Mutating a nanobody against a DUF1828 domain-containing protein

The target is a DUF1828 domain-containing protein, with this sequence: MKKDEIELLGQAIGNYVAKSTKTIWVDKKTMQIATMMIDAYGDTVYVWVEEDGDHCRVSDGGRILFKLDPNEEDHELNETAEEIAVGSGYEFDEDHFEIYVDVDQQNLAQAVMKLAQLQVAISYLG

The starting binder is this nanobody, numbered sequentially along its chain: QVQLVESGGGLVQAEGSLRLSCLVSGDVTDIAAIGWYRQAPGKQREFVARILKFGYPEYADSVRGRFTISKDNSKKTLYLQMGSLQPEDTAVYYCRLYTKDAYWGQGTQVTVSS

The predicted pose of the binder on its target:
């Protein structure tokens, strides 16, 4: 593979990620993002973005923890997931089992992709 | 005070359909999720379906494709449309609301005959 072909491969990978990302509005200020990531259950990883003026909340909607422990019987599992989320710079809402972070527009795409990676990592705790 | 009242259970033949309702009463804010669980005789309560914070539905593998969960916020009512019912779906079905506290309904019996 020639040097020029290697550099074009990098661009092709980026274009594939863009094509594989689907976005829809679920209400006036909330966007649902189907990422290209697949979790340990074989399911598409979703991220939600709520707009509030100059800030956005990037959230997993509580989805990964509800999938991991649908009967709410494994408190150690939930504590481990919280530790991973907080250690990665995210917030954890114990009352809603939600992993989130508030960012400005400039950091939005990075926060979405990092939260998608985080959900994949957490899904393997199960 | 938050109360969940299920209705719509009953006796139905295999391959039949039922629609369960769960009326949510009281002042409820910051709902994390709302859903359905079931408990068959001699078994532990198991997850059936739920609607997450942003409206995303989740289903247990055993009911995916046969059951549809929905809600009508104006009526404060959660629904479970159950199709292609089989005897193994026989159980008491419970509504569950997640907020700061977890709330359960009293349950409604669903019996599927062969």
């Amino acid at each position: 593979m020639k040097k020029d072909e290697i550099e074009l491969l990098g661009q092709a990978i980026g274009n594939y990620v863009a094509k594989s990302t689907k976005t829809i509005w679920v209400d006036k200020k909330t966007m649902q993002i189907a990422t290209m990531m697949i979790d340990a259950y074989g399911d598409t990883v979703y991220v939600w973005v709520e707009e509030d003026g100059d800030h956005c909340r990037v959230s997993d909607g509580g989805r990964i923890l509800f999938k991991l422990d649908p009967n709410e019987e494994d408190h150690e599992l939930n504590e481990t997931a919280e530790e991973i989320a907080v250690g990665s710079g995210y917030e954890f809402d114990e009352d809603h089992f939600e992993i989130y972070v508030d960012v400005d527009q400039q950091n939005l795409a990075q926060a979405v992709m990092k939260l998608a990676q985080l959900q994949v990592a957490i899904s393997y705790l199960g | 005070q938050v109360q969940l009242v299920e209705s719509g259970g009953g006796l139905v033949q295999a391959e039949g359909s039922l629609r369960l309702s769960c009326l949510v009463s009281g002042d409820v804010t910051d709902i994390a999720a709302i859903g359905w669980y079931r408990q068959a005789p001699g078994k532990q309560r198991e997850f059936v379906a739920r609607i997450l914070k942003f409206g995303y539905p989740e289903y247990a593998d055993s009911v995916r494709g046969r059951f549809t969960i929905s809600k009508d916020n104006s009526k404060k009512t959660l629904y479970l449309q159950m199709g292609s019912l089989q005897p193994e779906d026989t159980a008491v079905y419970y509504c569950r609301l997640y907020t700061k506290d977890a709330y359960w309904g009293q349950g409604t019996q669903v019996t599927v005959s062969s």

All structures and binding effects described here are computed, and none has been measured.

Would ordering the mutation of phenylalanine 54 to tyrosine give me a better binder than the starting design? Yes, a better binder is predicted. In the binder's CDR2 loop, Phe54 rests against the target's Thr30, Trp48, Glu50, Ser59 and Gly61. Tyrosine keeps that packing and adds a hydroxyl that hydrogen bonds to Glu50, which may explain the gain, even though the binder's Lys53 now lies near a like charge, the target's Arg57. This mutant becomes the parent, the design on which further mutations are made.

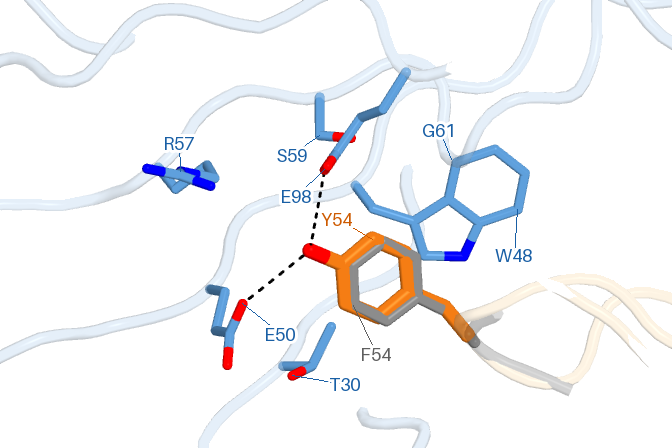
Phenylalanine 54 to tyrosine near the target's Thr30, Trp48 and Glu50, with the old side chain in gray, the new one in orange and target residues in blue. Throughout, dashed lines are the polar contacts of just the one model drawn; the text goes by what most predictions agree on, which may be fewer bonds.

Can I order tyrosine 54 to isoleucine without worrying about losing binding? No, predicted binding drops sharply. The mutant cannot be placed on the target with confidence, so its contacts are unknown. Isoleucine is hydrophobic, but it is short and branched, and probably cannot cover the surface that a flat ring spans beside the target's Trp48 and Gly61. The parent keeps Tyr54.

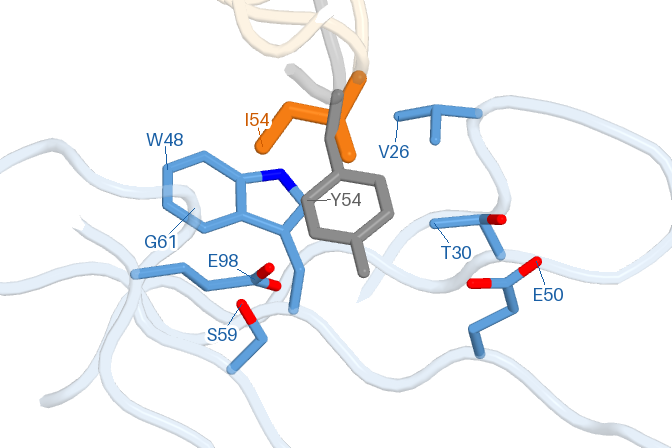
Tyrosine 54 to isoleucine, with the target's Thr30, Trp48, Glu50 and Gly61.

Does the tyrosine 54 to glutamine mutant gain or lose affinity compared with the parent? It is predicted to lose a great deal. Again, no reliable bound structure emerges. Glutamine could in principle donate a hydrogen bond to the target's Glu50 as tyrosine does, so the result suggests that a polar tip is not enough without the ring. The mutation is dropped.

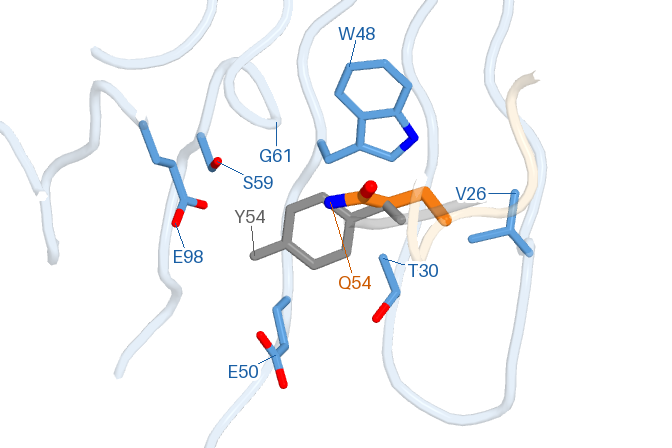
Tyrosine 54 to glutamine, with the target's Trp48, Glu50 and Ser59.

Should tyrosine 98 to arginine be considered a gain-of-binding mutation? Yes, it gains binding in the model. In the binder's CDR3, Tyr98 lies against the target's Phe66, Glu72 and Phe97. Arginine keeps the packing on Phe66 and Glu72, forms a salt bridge with Glu72 and hydrogen bonds to the backbone of the target's Asp95. Nearby, the binder's Ala32 meets the target's Phe66, and its Arg50 meets the target's Pro70. A long, positive side chain seems well suited to a spot with both aromatic and acidic neighbours. This mutant is the new parent.

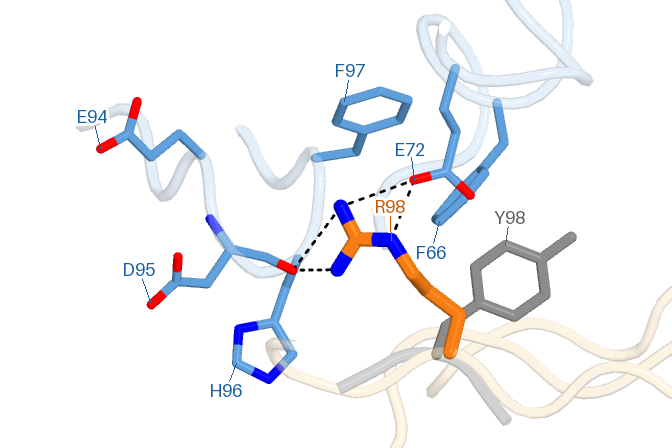
Tyrosine 98 to arginine, with the target's Phe66, Glu72, Asp95 and Phe97.

Does tyrosine 54 to glutamate disrupt the binder's association with the target? Yes, the prediction is a severe disruption. The model finds no dependable way to dock this mutant. Glutamate removes the ring and would put a negative charge where tyrosine hydrogen bonds to the target's Glu50, so repulsion may add to the loss of packing. Tyr54 stays.

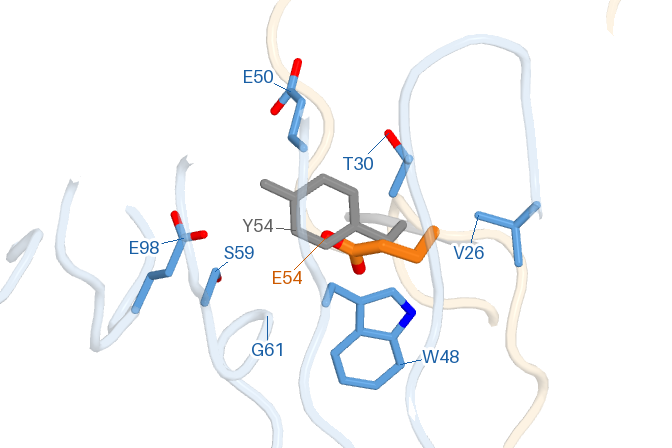
Tyrosine 54 to glutamate, with the target's Trp48, Glu50 and Glu98.

Does the glutamate 58 to leucine mutant weaken or strengthen the association? It is predicted to strengthen it. Glu58, in the binder's CDR2, forms a salt bridge with the target's Arg63, which leucine trades for packing against the target's Phe66. The binder's Tyr37 and Arg50 also gain polar contacts with the target's Glu72, and its Arg98 bonds to the backbone of the target's Glu94, though Arg50 stops packing on Pro70. Covering an aromatic ring may be worth more here than an ion pair that has to compete with water. The mutant takes over as parent.

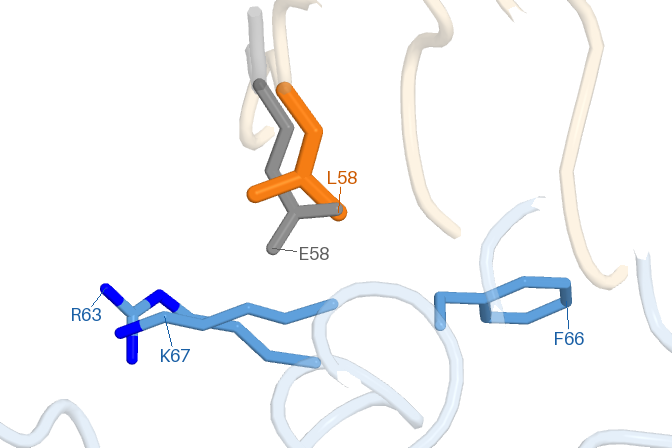
Glutamate 58 to leucine, with the target's Arg63, Phe66 and Lys67.

Would ordering proline 57 to isoleucine give me a better binder than I have now? No, the model gives an equivalent binder. Neither side chain at this CDR2 position makes lasting contact with the target. The neighbouring Leu58 picks up the target's Lys67, without apparent benefit. The parent keeps its proline.

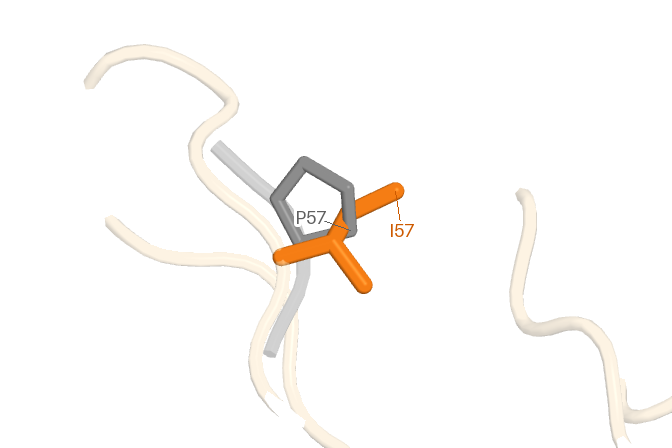
Proline 57 to isoleucine, with no target residue close enough to be drawn.

Can I order threonine 29 to serine without worrying about losing binding? Yes, binding is expected to hold steady. The mutation removes a methyl group from a CDR1 residue that has no stable contact with the target before or after. With nothing gained, it is not carried forward.

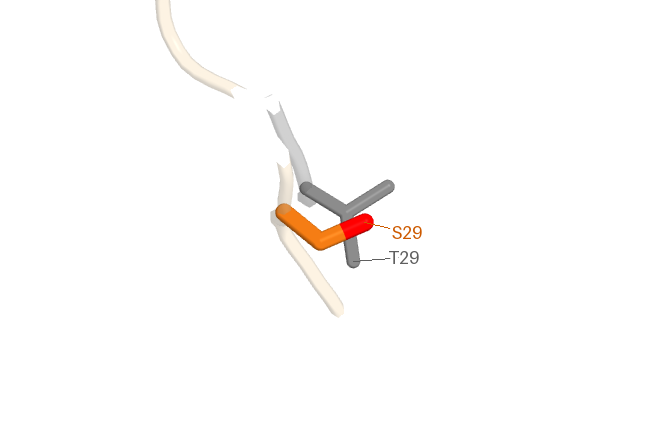
Threonine 29 to serine, with no target residue near enough to appear.

Does the tyrosine 56 to valine mutant gain or lose affinity against the parent? It loses predicted affinity. The binder's Tyr56, in CDR2, lies against the target's Tyr46, Trp48 and Arg63. Valine still touches Trp48 and Arg63 but no longer reaches Tyr46, and a new contact between the binder's Leu58 and the target's Lys67 does not compensate. The broad ring probably fits this aromatic patch better, and it is retained.

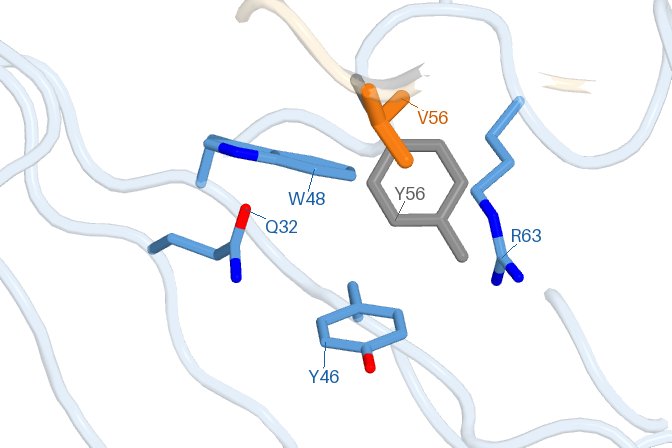
Tyrosine 56 to valine, with the target's Tyr46, Trp48 and Arg63.

Should leucine 52 to arginine be considered a gain-of-binding mutation? No, it brings a large predicted loss. In the parent, this CDR2 leucine nestles against Arg63 and Phe66 on a target helix, whereas the mutant has no trustworthy binding position. Arginine probably fits the space poorly and would bring a positive charge next to Arg63. Leu52 remains.

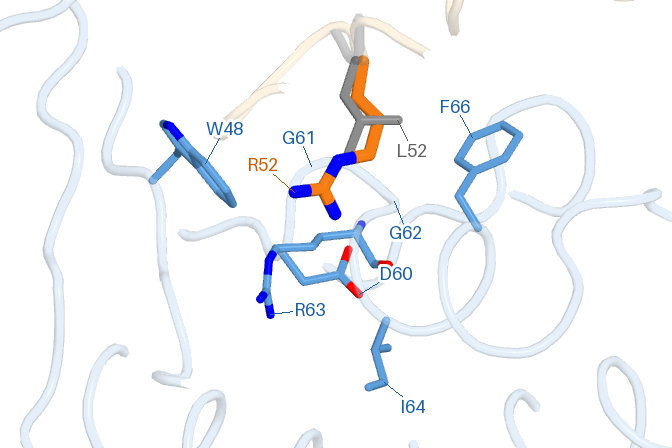
Leucine 52 to arginine, laid onto the parent's pose, with the target's Gly62, Arg63 and Phe66.

Does alanine 102 to serine disrupt the association? No, the modelled association is essentially unaffected. This CDR3 position stays clear of the target with either residue. The binder's Tyr37 and Arg50 lose their bonds to the target's Glu72, and its Arg98 loses the bond to the target's Glu94 backbone, which suggests that these links matter little. The parent is unchanged.

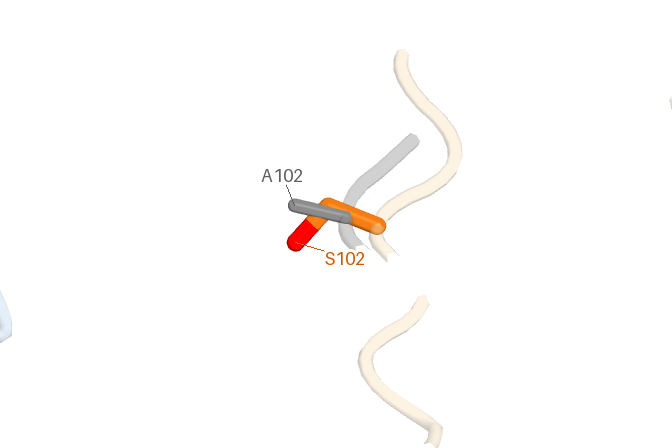
Alanine 102 to serine, with no target residue within drawing range.

Does changing tyrosine 54 back to phenylalanine weaken or strengthen the association? It does neither, according to the prediction. Phenylalanine gives up the hydrogen bond to the target's Glu50 and the contact with Ser59, but its ring packs against Thr30, Trp48, Glu50 and Gly61. The binder's Tyr37 and Arg98 also release their bonds to the target's Glu72 and Glu94, respectively. The ring therefore seems to be what counts, and the contacts do not explain why tyrosine helped in the starting design yet makes little difference now. The parent keeps Tyr54.

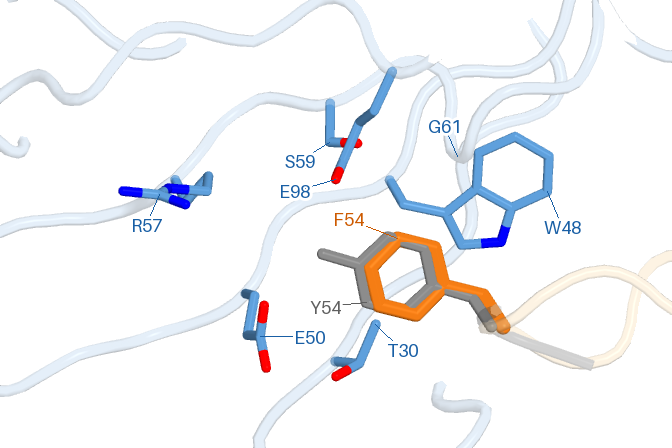
Tyrosine 54 to phenylalanine, with the target's Thr30, Trp48, Glu50 and Gly61.

Would ordering leucine 52 to alanine give me a better binder? No, a much worse one is predicted. Alanine loses leucine's hold on the target's Arg63 and Phe66 and only grazes Gly61. The binder's Ala32 and Ala33 also come away from Phe66, and its Tyr37 from Glu72. New contacts made by the binder's Phe47, Arg50 and Tyr56 do not rescue it. Leucine seems to fill a space on which the surrounding packing depends, and it stays.

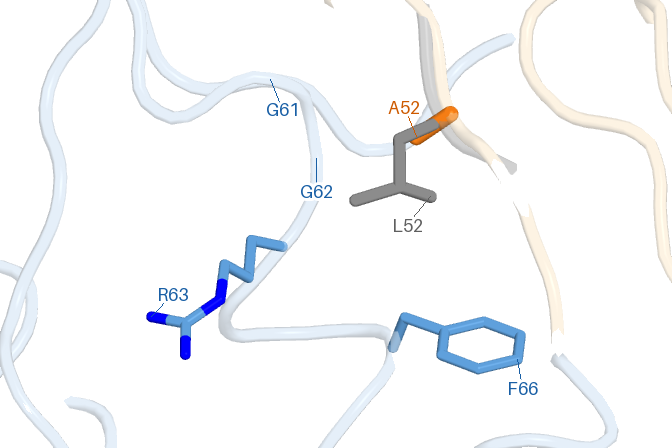
Leucine 52 to alanine, with the target's Gly61, Arg63 and Phe66.

Can I order aspartate 30 to tyrosine without worrying about losing binding? No, the model says binding likely drops. Asp30, in the binder's CDR1, has a backbone hydrogen bond with the target's His96. Tyrosine packs against His96 instead, and the binder's Tyr37 loses its bond to the target's Glu72. The bulky ring may shift the loop enough to break the backbone bond. The mutation is set aside.

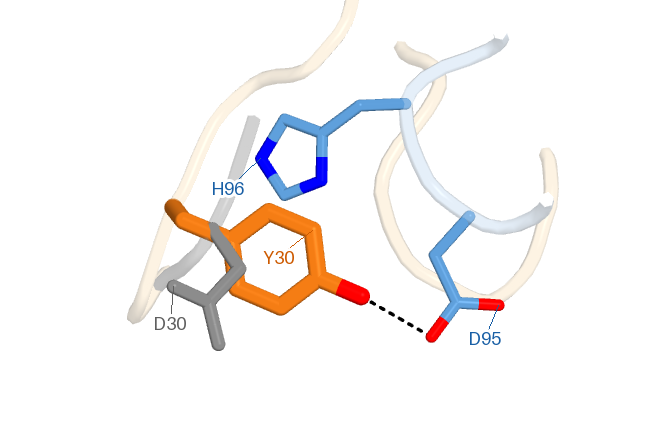
Aspartate 30 to tyrosine, with the target's Asp95 and His96.

Does the arginine 96 to serine mutant gain or lose affinity? Neither, as computed affinity is about the same. The binder's Arg96, in CDR3, forms a salt bridge with the target's Glu72, while serine has no lasting contact. The bridge may be redundant, since the binder's Arg50 and Arg98 pair with the same glutamate. Arg96 stays in the parent.

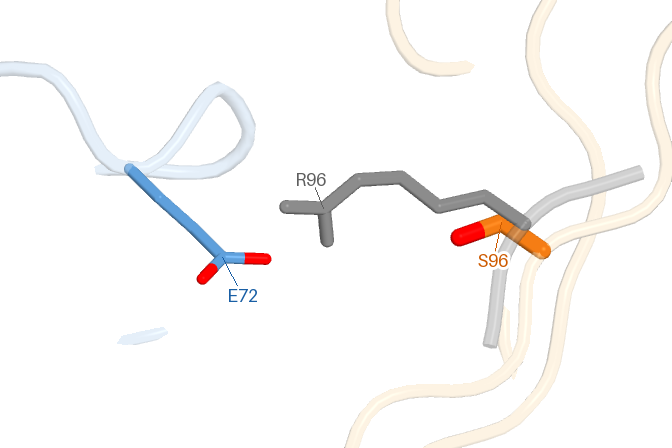
Arginine 96 to serine, with the target's Glu72.

Should arginine 98 to phenylalanine be considered a gain-of-binding mutation? No, it loses binding in the prediction. Phenylalanine still packs on the target's Phe66 and Glu72, but it gives up the Glu72 salt bridge, the contact with Phe97 and the hydrogen bonds to the backbone of Glu94 and Asp95. A new bond from the binder's Arg50 to the Phe66 backbone does not make up for this. Since tyrosine also trails arginine here, the site appears to favor a positive hydrogen bond donor over a ring. Arg98 is kept.

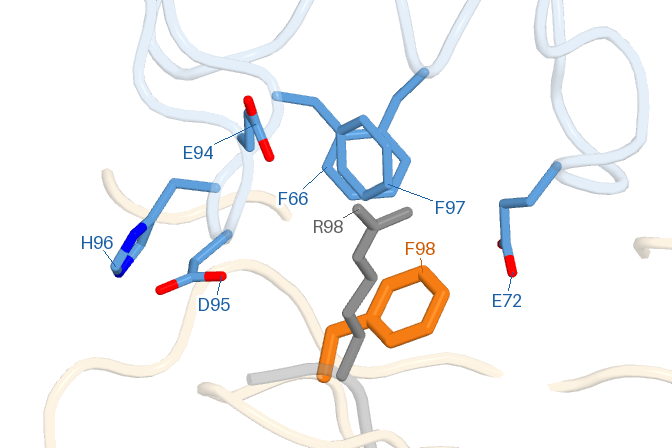
Arginine 98 to phenylalanine, with the target's Phe66, Glu72, Glu94, Asp95 and Phe97.

Does alanine 32 to glutamine disrupt the association? Yes, the predicted association is weaker. The binder's Ala32, in CDR1, fits against the target's Phe66 and His96. Glutamine keeps both contacts and adds hydrogen bonds to the backbone of the target's Gly61 and His96, while the binder's Leu58 reaches the target's Lys67. However, the binder's Asp30, Ala33 and Tyr37 lose their links to the target's His96, Phe66 and Glu72, respectively. The longer side chain probably pushes its neighbours out of place, and the parent keeps alanine.

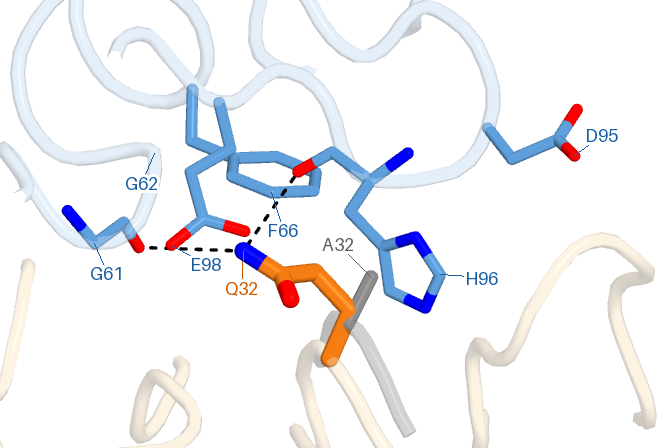
Alanine 32 to glutamine, with the target's Gly61, Phe66 and His96.

Does the leucine 52 to serine mutant weaken or strengthen the association? It weakens it greatly in the model. Like alanine, serine leaves the target's Arg63 and Phe66 and merely brushes Gly61. The binder's Ala32 and Ala33 slip off Phe66, and its Asp30 loses the bond to the target's His96. Fresh contacts from the binder's Phe47, Tyr54 and Leu58 are not enough. With small and long, charged replacements all faring badly, the site seems to need leucine's hydrophobic bulk and shape. The mutation is not kept.

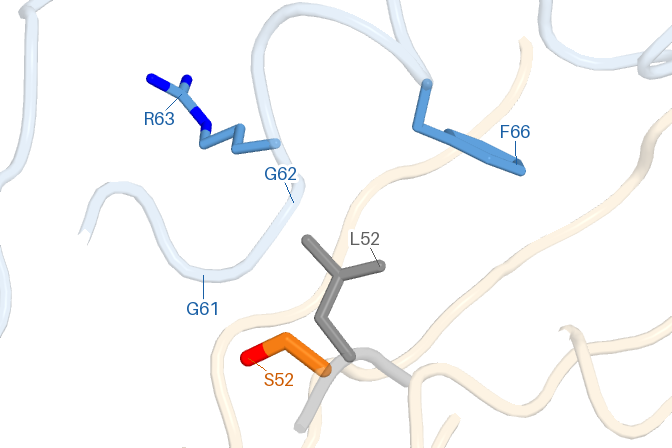
Leucine 52 to serine, with the target's Gly61, Arg63 and Phe66.

The best design overall combines phenylalanine 54 to tyrosine, glutamate 58 to leucine and tyrosine 98 to arginine. It has a confidently modelled interface and is predicted to bind far better than the starting design.

Its sequence is: QVQLVESGGGLVQAEGSLRLSCLVSGDVTDIAAIGWYRQAPGKQREFVARILKYGYPLYADSVRGRFTISKDNSKKTLYLQMGSLQPEDTAVYYCRLRTKDAYWGQGTQVTVSS

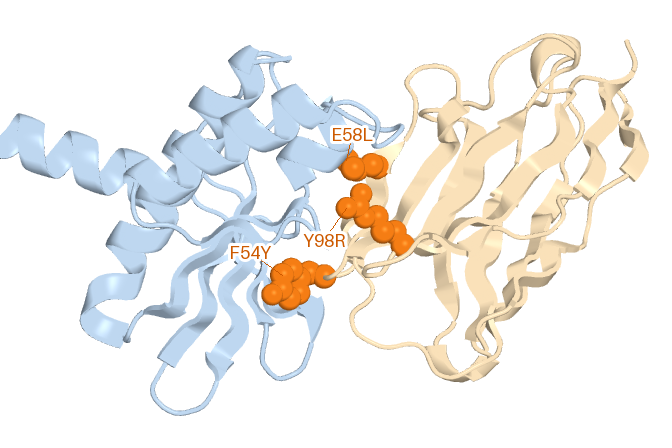
The final complex, with the target in pale blue, the binder in pale orange and the side chains that differ from the start as orange spheres.

What does this target want from a binder? The predictions favor an interface carried largely by CDR2. Binder position 52 needs a leucine-sized hydrophobic side chain against the target's Arg63 and Phe66, and position 54 needs an aromatic ring, tyrosine or phenylalanine, beside the target's Trp48 and Gly61. Tyrosine is preferred at 56, where it reaches the target's Tyr46, and leucine at 58, where it adds cover over Phe66. In CDR3, arginine at 98 suits the target's Glu72 and the backbone of Glu94 and Asp95.

The predictions argue most strongly against shrinking or charging the binder's Leu52 and against removing the ring at 54. They also disfavor valine at 56, a ring at 98, and larger side chains at 30 and 32, where CDR1 meets the target's His96. Binder positions 29, 57, 96 and 102 tolerate the mutations tried, but none of those improves predicted binding.